# Fitting an antibody Fv to a putative integron gene cassette protein

This site mixes exposed leucines with charged side chains and loop backbone, so a binder must cover hydrocarbon without stranding polar groups. The target is a bacterial putative integron gene cassette protein. All structures and binding effects here are computed, not measured.

Target: MQEVLRNFAVFLMGQNFLLEVDGHESLQGFFVTVRVEEADEGAAAIAAIKRVRSIDLIAMALSRTLDLQPTIEVRVVHELPESIKMKDTELSLFPMSECD

Starting Fv: VH: QVQLQQSDAELVKPGASVKISCKASGYTFTDLGMHWAKQKPEQGLEWIGYIYPARGSTKYNEKFKGKATLTADKSSSTAYMQLNSLTSEDSAVYFCKRVGLGHWGQGTTLTVSS VL: DIQMTQSPASLSVSVGETVTITCRASENIDNRLAWYQQKQGKSPQLLVYAASKLADGVPSRFSGSGSGTQYSLKINSLQSEDFGSYYCQHNENLPLTFGGGTRLEIK

Modelled complex:
């Protein structure tokens, strides 16, 4: 029997991404929340990271990283009611200069 | 146009210290980190370390801890590498390299006379 | 630390020949590999990043390939301006390490 898929919102943080902001490159972090349907929280975290890695801006930044170790961290996995079909958020960028 | 202008060649005695500079222009200095690398004549490259000027944070290759100290002056958009207790093994060309694709300084030749 | 083993150490070749330079990593680097060209007395210049992507302005006679631990740089129809040294570099983790280099000389 196939397991029932469960509905999750996954909150992620990226760090040390080389991104173009306002026409010039800078080191940026980001926050994003994605919705995935998976069997459990572990599968949801893995699927969420894959989703974020496939975002065009992020995929491009990862391919251009010669000398950085960018990271994507799952911060929260929150199970949603089945009826909630939230859309993924936009990337919320922040300069790494402001990160501790 | 991104430019990294390094200080002139140095000829120094063993046991001395030297401070090599890398002046950045054509981008916001605090937006991106700076790497340093060593190349001995006709040999390969070694990564020395990294500094992020906005926070002054550094990471070093273990081989160069105690040998190299990386600093940055945000007001002059200049990164520095100090090399201490010089020996003939420190004779090399040293490069700064900005994070990203294809941004290297011109190199600074250090000669430590025995 | 990830070791990068580059071969050959040197080649003597003629204009018009095809050259392949190889780089082997001591562990999987997941295509996190760059190729540089360096002319004598100059700084390195990026040719290839992410194992196979050409940097802007690099002629199409250059190509990178490979995966896992095995990578290659190929130069088709060698030109006189291609003589110099070539290095691979990984960015999987720190420390960043380079191959020992390949000197490409005119025969």
């Amino acid at each position: 029997m196939q397991e029932v898929l469960r509905n999750f919102a996954v909150f992620l943080m990226g760090q040390n991404f080389l991104l173009e902001v306002d026409g010039h490159e800078s080191l940026q972090g980001f926050f994003v929340t994605v919705r995935v349907e998976e069997a459990d929280e572990g599968a949801a975290a893995i699927a969420a990271i894959k989703r974020v890695r496939s975002i065009d801006l992020i995929a491009m930044a990862l391919s251009r990283t010669l000398d950085l170790q960018p990271t994507i961290e799952v911060r929260v996995v929150h199970e949603l009611p089945e009826s909630i079909k939230m859309k993924d958020t936009e990337l919320s960028l922040f300069p790494m200069s402001e990160c501790d | 146009q991104v430019q990294l202008q390094q200080s002139d060649a140095e000829l120094v005695k063993p046991g001395a210290s030297v401070k090599i500079s890398c002046k950045a222009s054509g981008y916001t200095f605090t937006d991106l980190g700076m790497h340093w690398a060593k190349q001995k004549p006709e040999q390969g490259l070694e990564w020395i370390g990294y500094i992020y000027p906005a926070r002054g944070s550094t990471k070093y290759n273990e081989k160069f801890k105690g040998k190299a100290t990386l600093t940055a002056d945000k007001s002059s958009s200049t990164a520095y590498m100090q090399l201490n207790s010089l020996t003939s093994e420190d004779s090399a060309v040293y490069f700064c390299k900005r994070v990203g694709l294809g941004h290297w300084g011109q190199g600074t030749t250090l000669t430590v006379s025995s | 630390d990830i070791q990068m083993t580059q071969s050959p150490a040197s080649l003597s070749v003629s204009v018009g020949e095809t050259v392949t330079i190889t780089c082997r990593a001591s562990e999987n680097i997941d295509n996190r590999l760059a190729w540089y060209q360096q002319k004598q007395g100059k700084s390195p210049q990026l040719l290839v990043y992410a194992a196979s992507k050409l940097a802007d302005g690099v002629p199409s006679r250059f190509s990178g390939s490979g995966s896992g631990t095995q990578y290659s740089l190929k130069i088709n129809s060698l030109q006189s301006e291609d003589f110099g040294s070539y290095y691979c570099q990984h960015n999987e983790n720190l420390p960043l390490t380079f191959g020992g280099g390949t000197r490409l000389e005119i025969k």

HC and LC mark the binder's heavy and light chains, each numbered sequentially; unprefixed residues belong to the target. The reference is the best design so far, initially the starting Fv.

## HC R55->T

In CDR-H2, HC R55 hydrogen-bonds to the S97 and C99 backbone and forms a salt bridge with D100. Relative to the reference, HC R55->T makes the predicted interaction weaker. Threonine only grazes S97, probably lacking the reach and charge to hold this tail. Arginine stays.

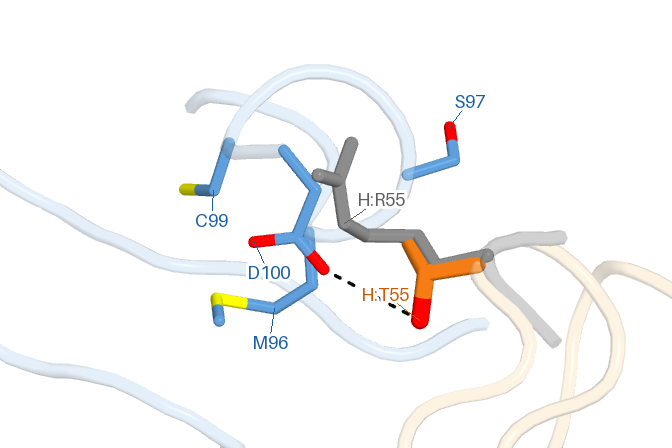
HC R55->T near S97, C99 and D100, with the old side chain gray, the new one orange and target residues blue. Here and below, any dashes link polar atoms that lie close in one sampled model; only those that persist from model to model count as bonds in the text.

## HC G33->Y

HC G33, in CDR-H1, just brushes L27. Swapping in tyrosine is expected to give a stronger binder. The ring lies against L27 and L68, and the residue hydrogen-bonds to N16. Covering the leucines plausibly outweighs contacts lost at HC D31 and HC V99. This becomes the reference.

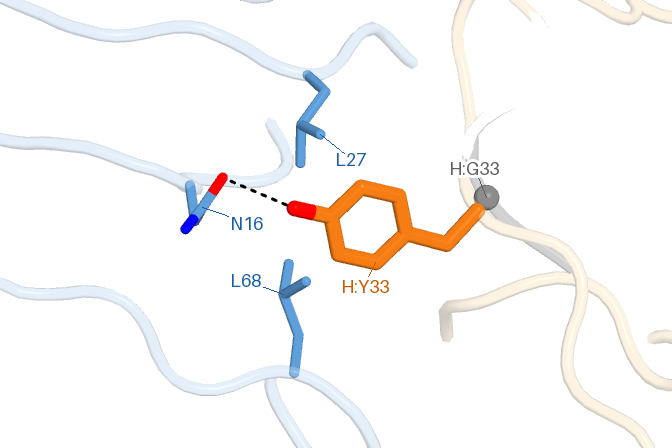
HC G33->Y with N16, L27 and L68.

## HC G100->D

The backbone of HC G100, in CDR-H3, hydrogen-bonds to D67. Aspartate appears strongly detrimental to predicted binding. No reliable pose emerges, so crowding or repulsion from D67 can only be conjectured. Glycine stays.

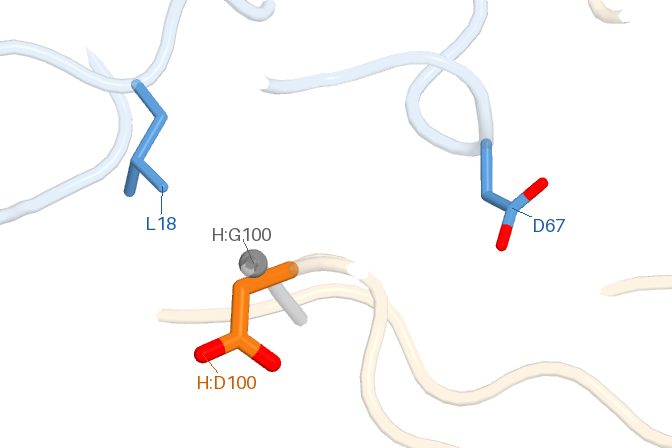
HC G100->D with L18 and D67.

## LC A50->P

LC A50, in CDR-L2, rests against S63. With proline, predicted affinity increases over the reference. The S63 contact persists, while LC Y49 gains packing on L66, HC G100 a backbone hydrogen bond with L66, and HC L32 contact with L18. HC Y33 loses its N16 bond, and HC Y52 some packing. A stiffer loop may reseat the Fv favorably. Proline is carried forward.

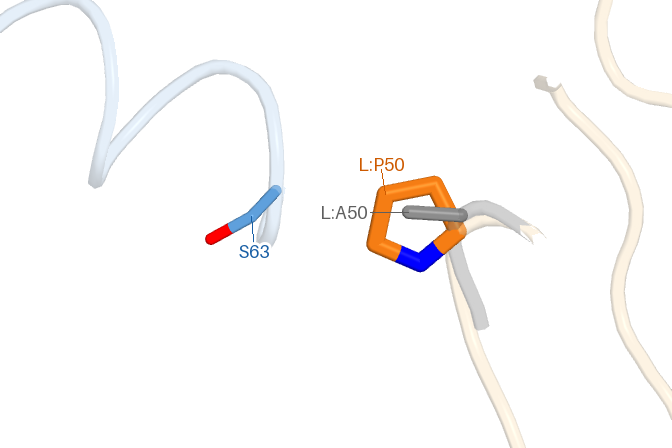
LC A50->P beside S63.

## HC Y33->T

HC Y33 now touches L27 and L68. Relative to the reference, threonine strengthens the modelled interaction. It keeps only L68, but HC Y50 joins it there and HC D31 regains a backbone bond with L27, although HC H35 and HC R55 each lose a hydrogen bond. A smaller residue may let its neighbors settle closer. This is the new reference.

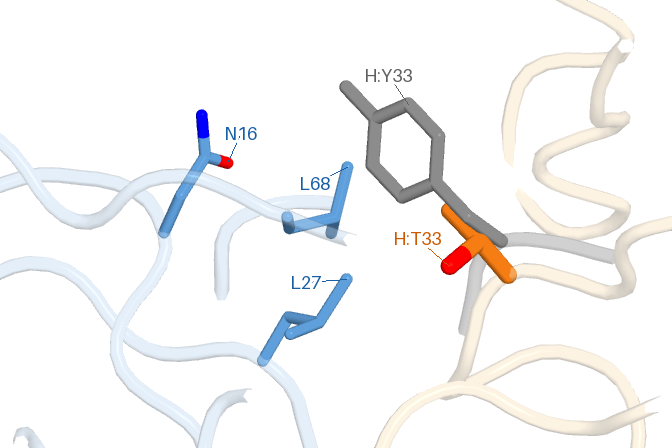
HC Y33->T with N16, L27 and L68.

## HC T33->V

HC T33 sits against L68. Swapping in valine should leave a weaker binder, by prediction. Valine touches L27 instead, and HC H35 recovers its bond to the D67 backbone. Both tyrosine and threonine reach L68, whereas glycine and valine do not, suggesting that this contact matters more than hydrophobicity alone. Threonine stays.

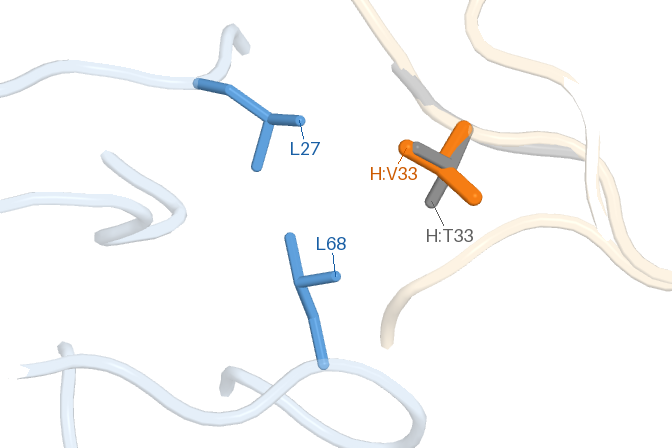
HC T33->V with L27 and L68.

## HC G100->Q

HC G100 now makes a backbone-to-backbone hydrogen bond with L66. Glutamine appears highly detrimental to computed binding. It keeps that bond, adds another and reaches L18, but HC L32 loses E25 and L27, and HC L101 loses R64. Taken with aspartate, this suggests that a side chain here disturbs the surrounding fit. Glycine remains.

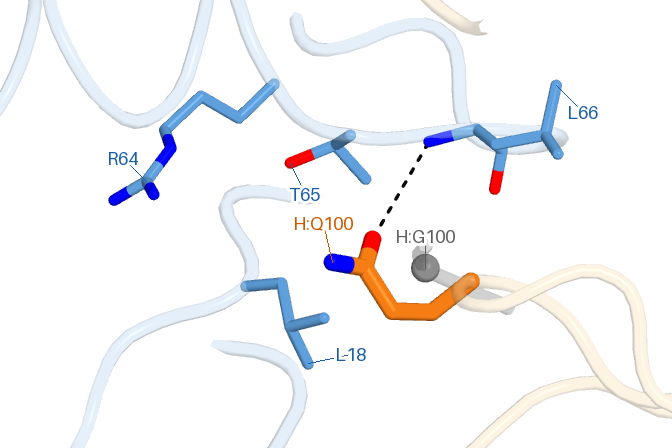
HC G100->Q with L18, R64, T65 and L66.

## LC N93->H

LC N93, in CDR-L3, has only glancing contact with Q69. With histidine, predicted affinity roughly matches the reference. The contact remains marginal, so this position probably contributes little. The mutation is not kept.

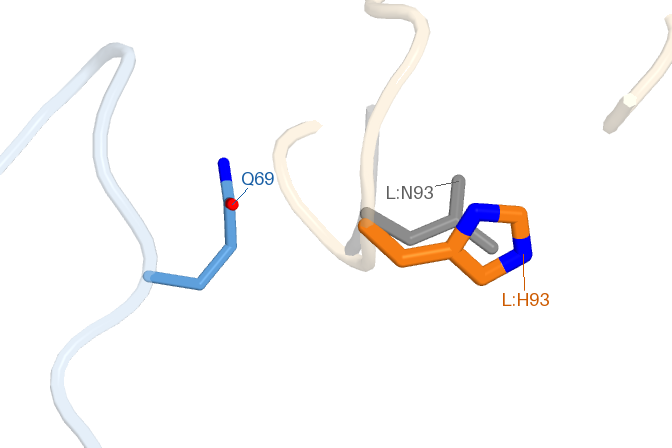
LC N93->H near Q69.

## HC Y50->F

HC Y50, in CDR-H2, leans on L68. Relative to the reference, phenylalanine makes the predicted interaction neither appreciably stronger nor weaker. It covers L68 too, suggesting that the hydroxyl is dispensable. Tyrosine is retained.

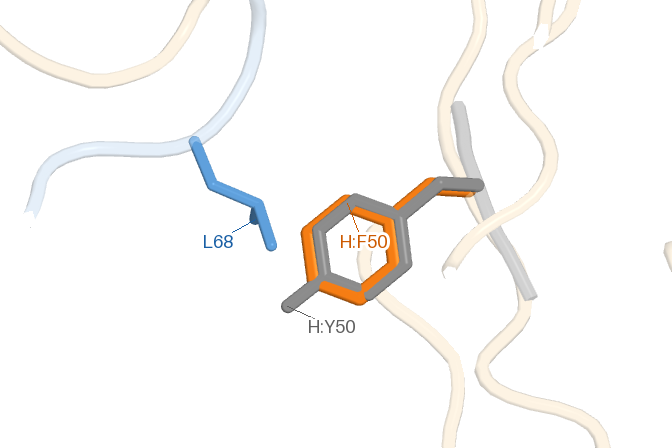
HC Y50->F beside L68.

## HC D31->G

HC D31, in CDR-H1, touches S26 and pairs its backbone with that of L27. Swapping in glycine is expected to leave an about equally good binder. The S26 contact goes, but the backbone bond, which needs no side chain, survives and is probably the useful part. The reference stands.

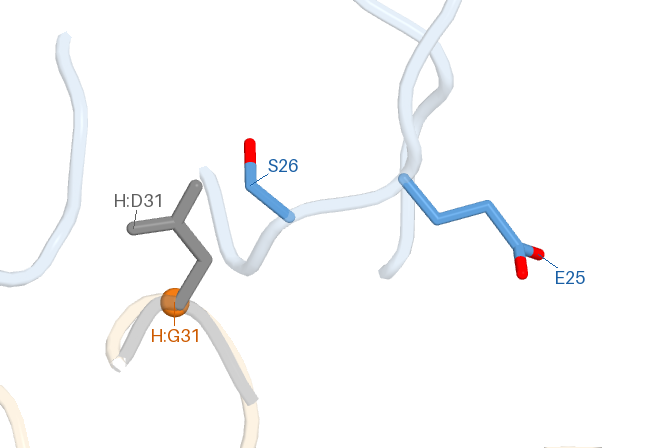
HC D31->G near E25 and S26.

## LC N91->Y

LC N91, in CDR-L3, hydrogen-bonds to Q69 and the backbone of T65, D67 and L68, while packing against L66 and D67. Tyrosine appears severely detrimental to modelled binding. It contacts T65 and L66, but a bond to the S63 backbone replaces the whole polar network, and LC K53 ends up near the like-charged R64. The ring probably cannot reproduce the compact amide's bonding. Asparagine stays.

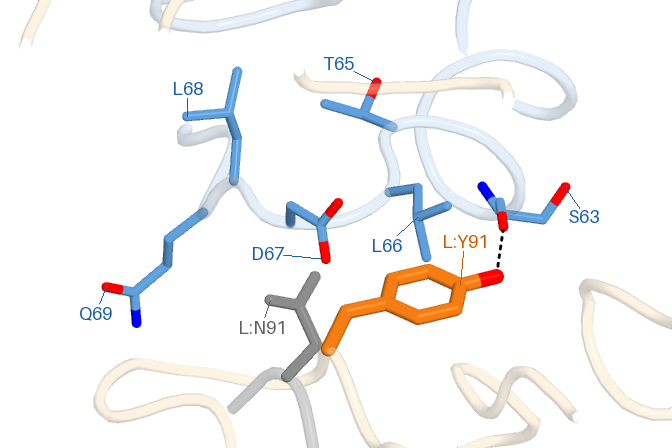
LC N91->Y with S63 and the T65 to Q69 loop.

## HC T28->S

HC T28, in CDR-H1, skims H24. With serine, computed affinity is about level with the reference. Serine makes no lasting target contact, but there was apparently little to lose. The reference is unchanged.

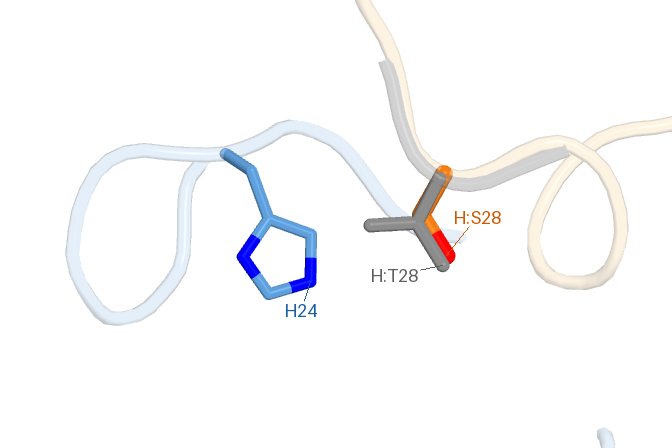
HC T28->S near H24.

## LC P50->R

LC P50 lies against S63. Relative to the reference, arginine makes the predicted interaction much weaker. It still touches S63, but LC K53 loses its hydrogen bond there, and contacts from HC L32 to L27 and HC T33 to L68 disappear. Since alanine, proline and arginine all contact S63, the difference likely lies in how each seats the wider interface. Proline stays.

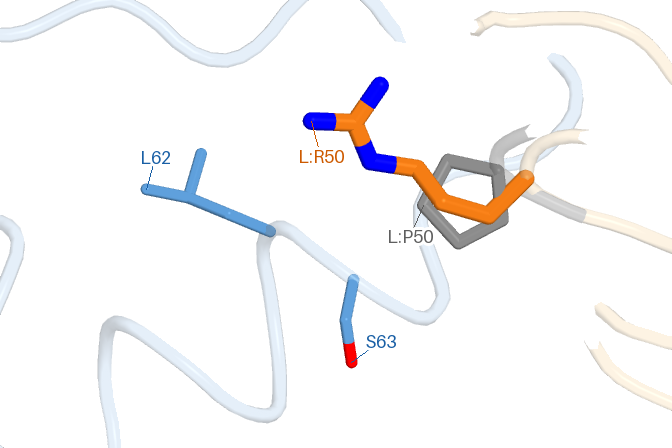
LC P50->R with L62 and S63.

## LC N91->L

LC N91 still holds its hydrogen-bond network along T65 to Q69. Swapping in leucine is predicted to leave a far weaker binder. No dependable pose is available to inspect. Leucine is close to asparagine in size but has no polar side-chain groups, so together with tyrosine it points to a need for the amide. Asparagine remains.

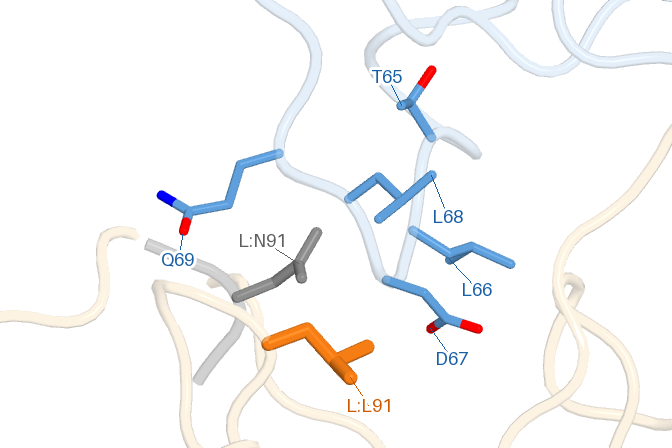
LC N91->L with the T65 to Q69 loop.

## HC L101->S

HC L101, in CDR-H3, nestles against R64 and L66. Serine appears detrimental to predicted binding. It holds no stable target contact, and HC K97 loses its packing against D67. Serine is probably too short and polar to cover L66 and the aliphatic stem of R64. Leucine stays.

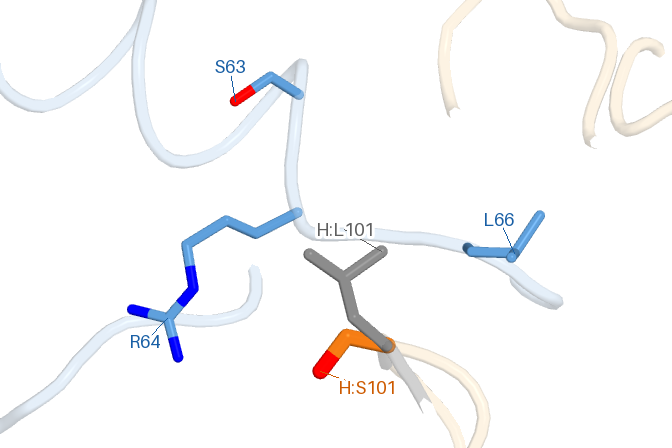
HC L101->S with S63, R64 and L66.

## The resulting Fv

The best design carries HC G33->T, reached through tyrosine, and LC A50->P. It is predicted to bind far better than the starting Fv, with a confidently modelled interface.

Final Fv: VH: QVQLQQSDAELVKPGASVKISCKASGYTFTDLTMHWAKQKPEQGLEWIGYIYPARGSTKYNEKFKGKATLTADKSSSTAYMQLNSLTSEDSAVYFCKRVGLGHWGQGTTLTVSS VL: DIQMTQSPASLSVSVGETVTITCRASENIDNRLAWYQQKQGKSPQLLVYPASKLADGVPSRFSGSGSGTQYSLKINSLQSEDFGSYYCQHNENLPLTFGGGTRLEIK

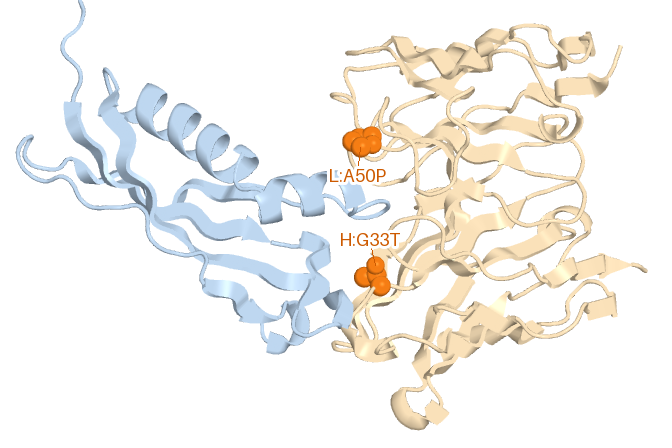
The final complex, with the target pale blue, the binder pale orange and side chains that differ from the start as orange spheres.

## What this target wants

The predictions favor a close fit around the T65 to Q69 loop: asparagine at LC 91 for hydrogen bonding, glycine at HC 100 against the backbone, and leucine at HC 101 over R64 and L66. They prefer threonine at HC 33 against L68, compact proline at LC 50 beside S63, and long, cationic arginine at HC 55 for the target's tail. Either tyrosine or phenylalanine serves at HC 50. The modelled salt bridges from HC K97 to D67 and HC R98 to E25 are untested by mutation.

HC 28, HC 31 and LC 93 tolerate the substitutions tried. The predictions argue most strongly against adding a side chain at HC 100, replacing the LC 91 amide with a hydrophobic or aromatic group, and placing arginine at LC 50. They also disfavor valine at HC 33 and short polar residues at HC 55 or HC 101.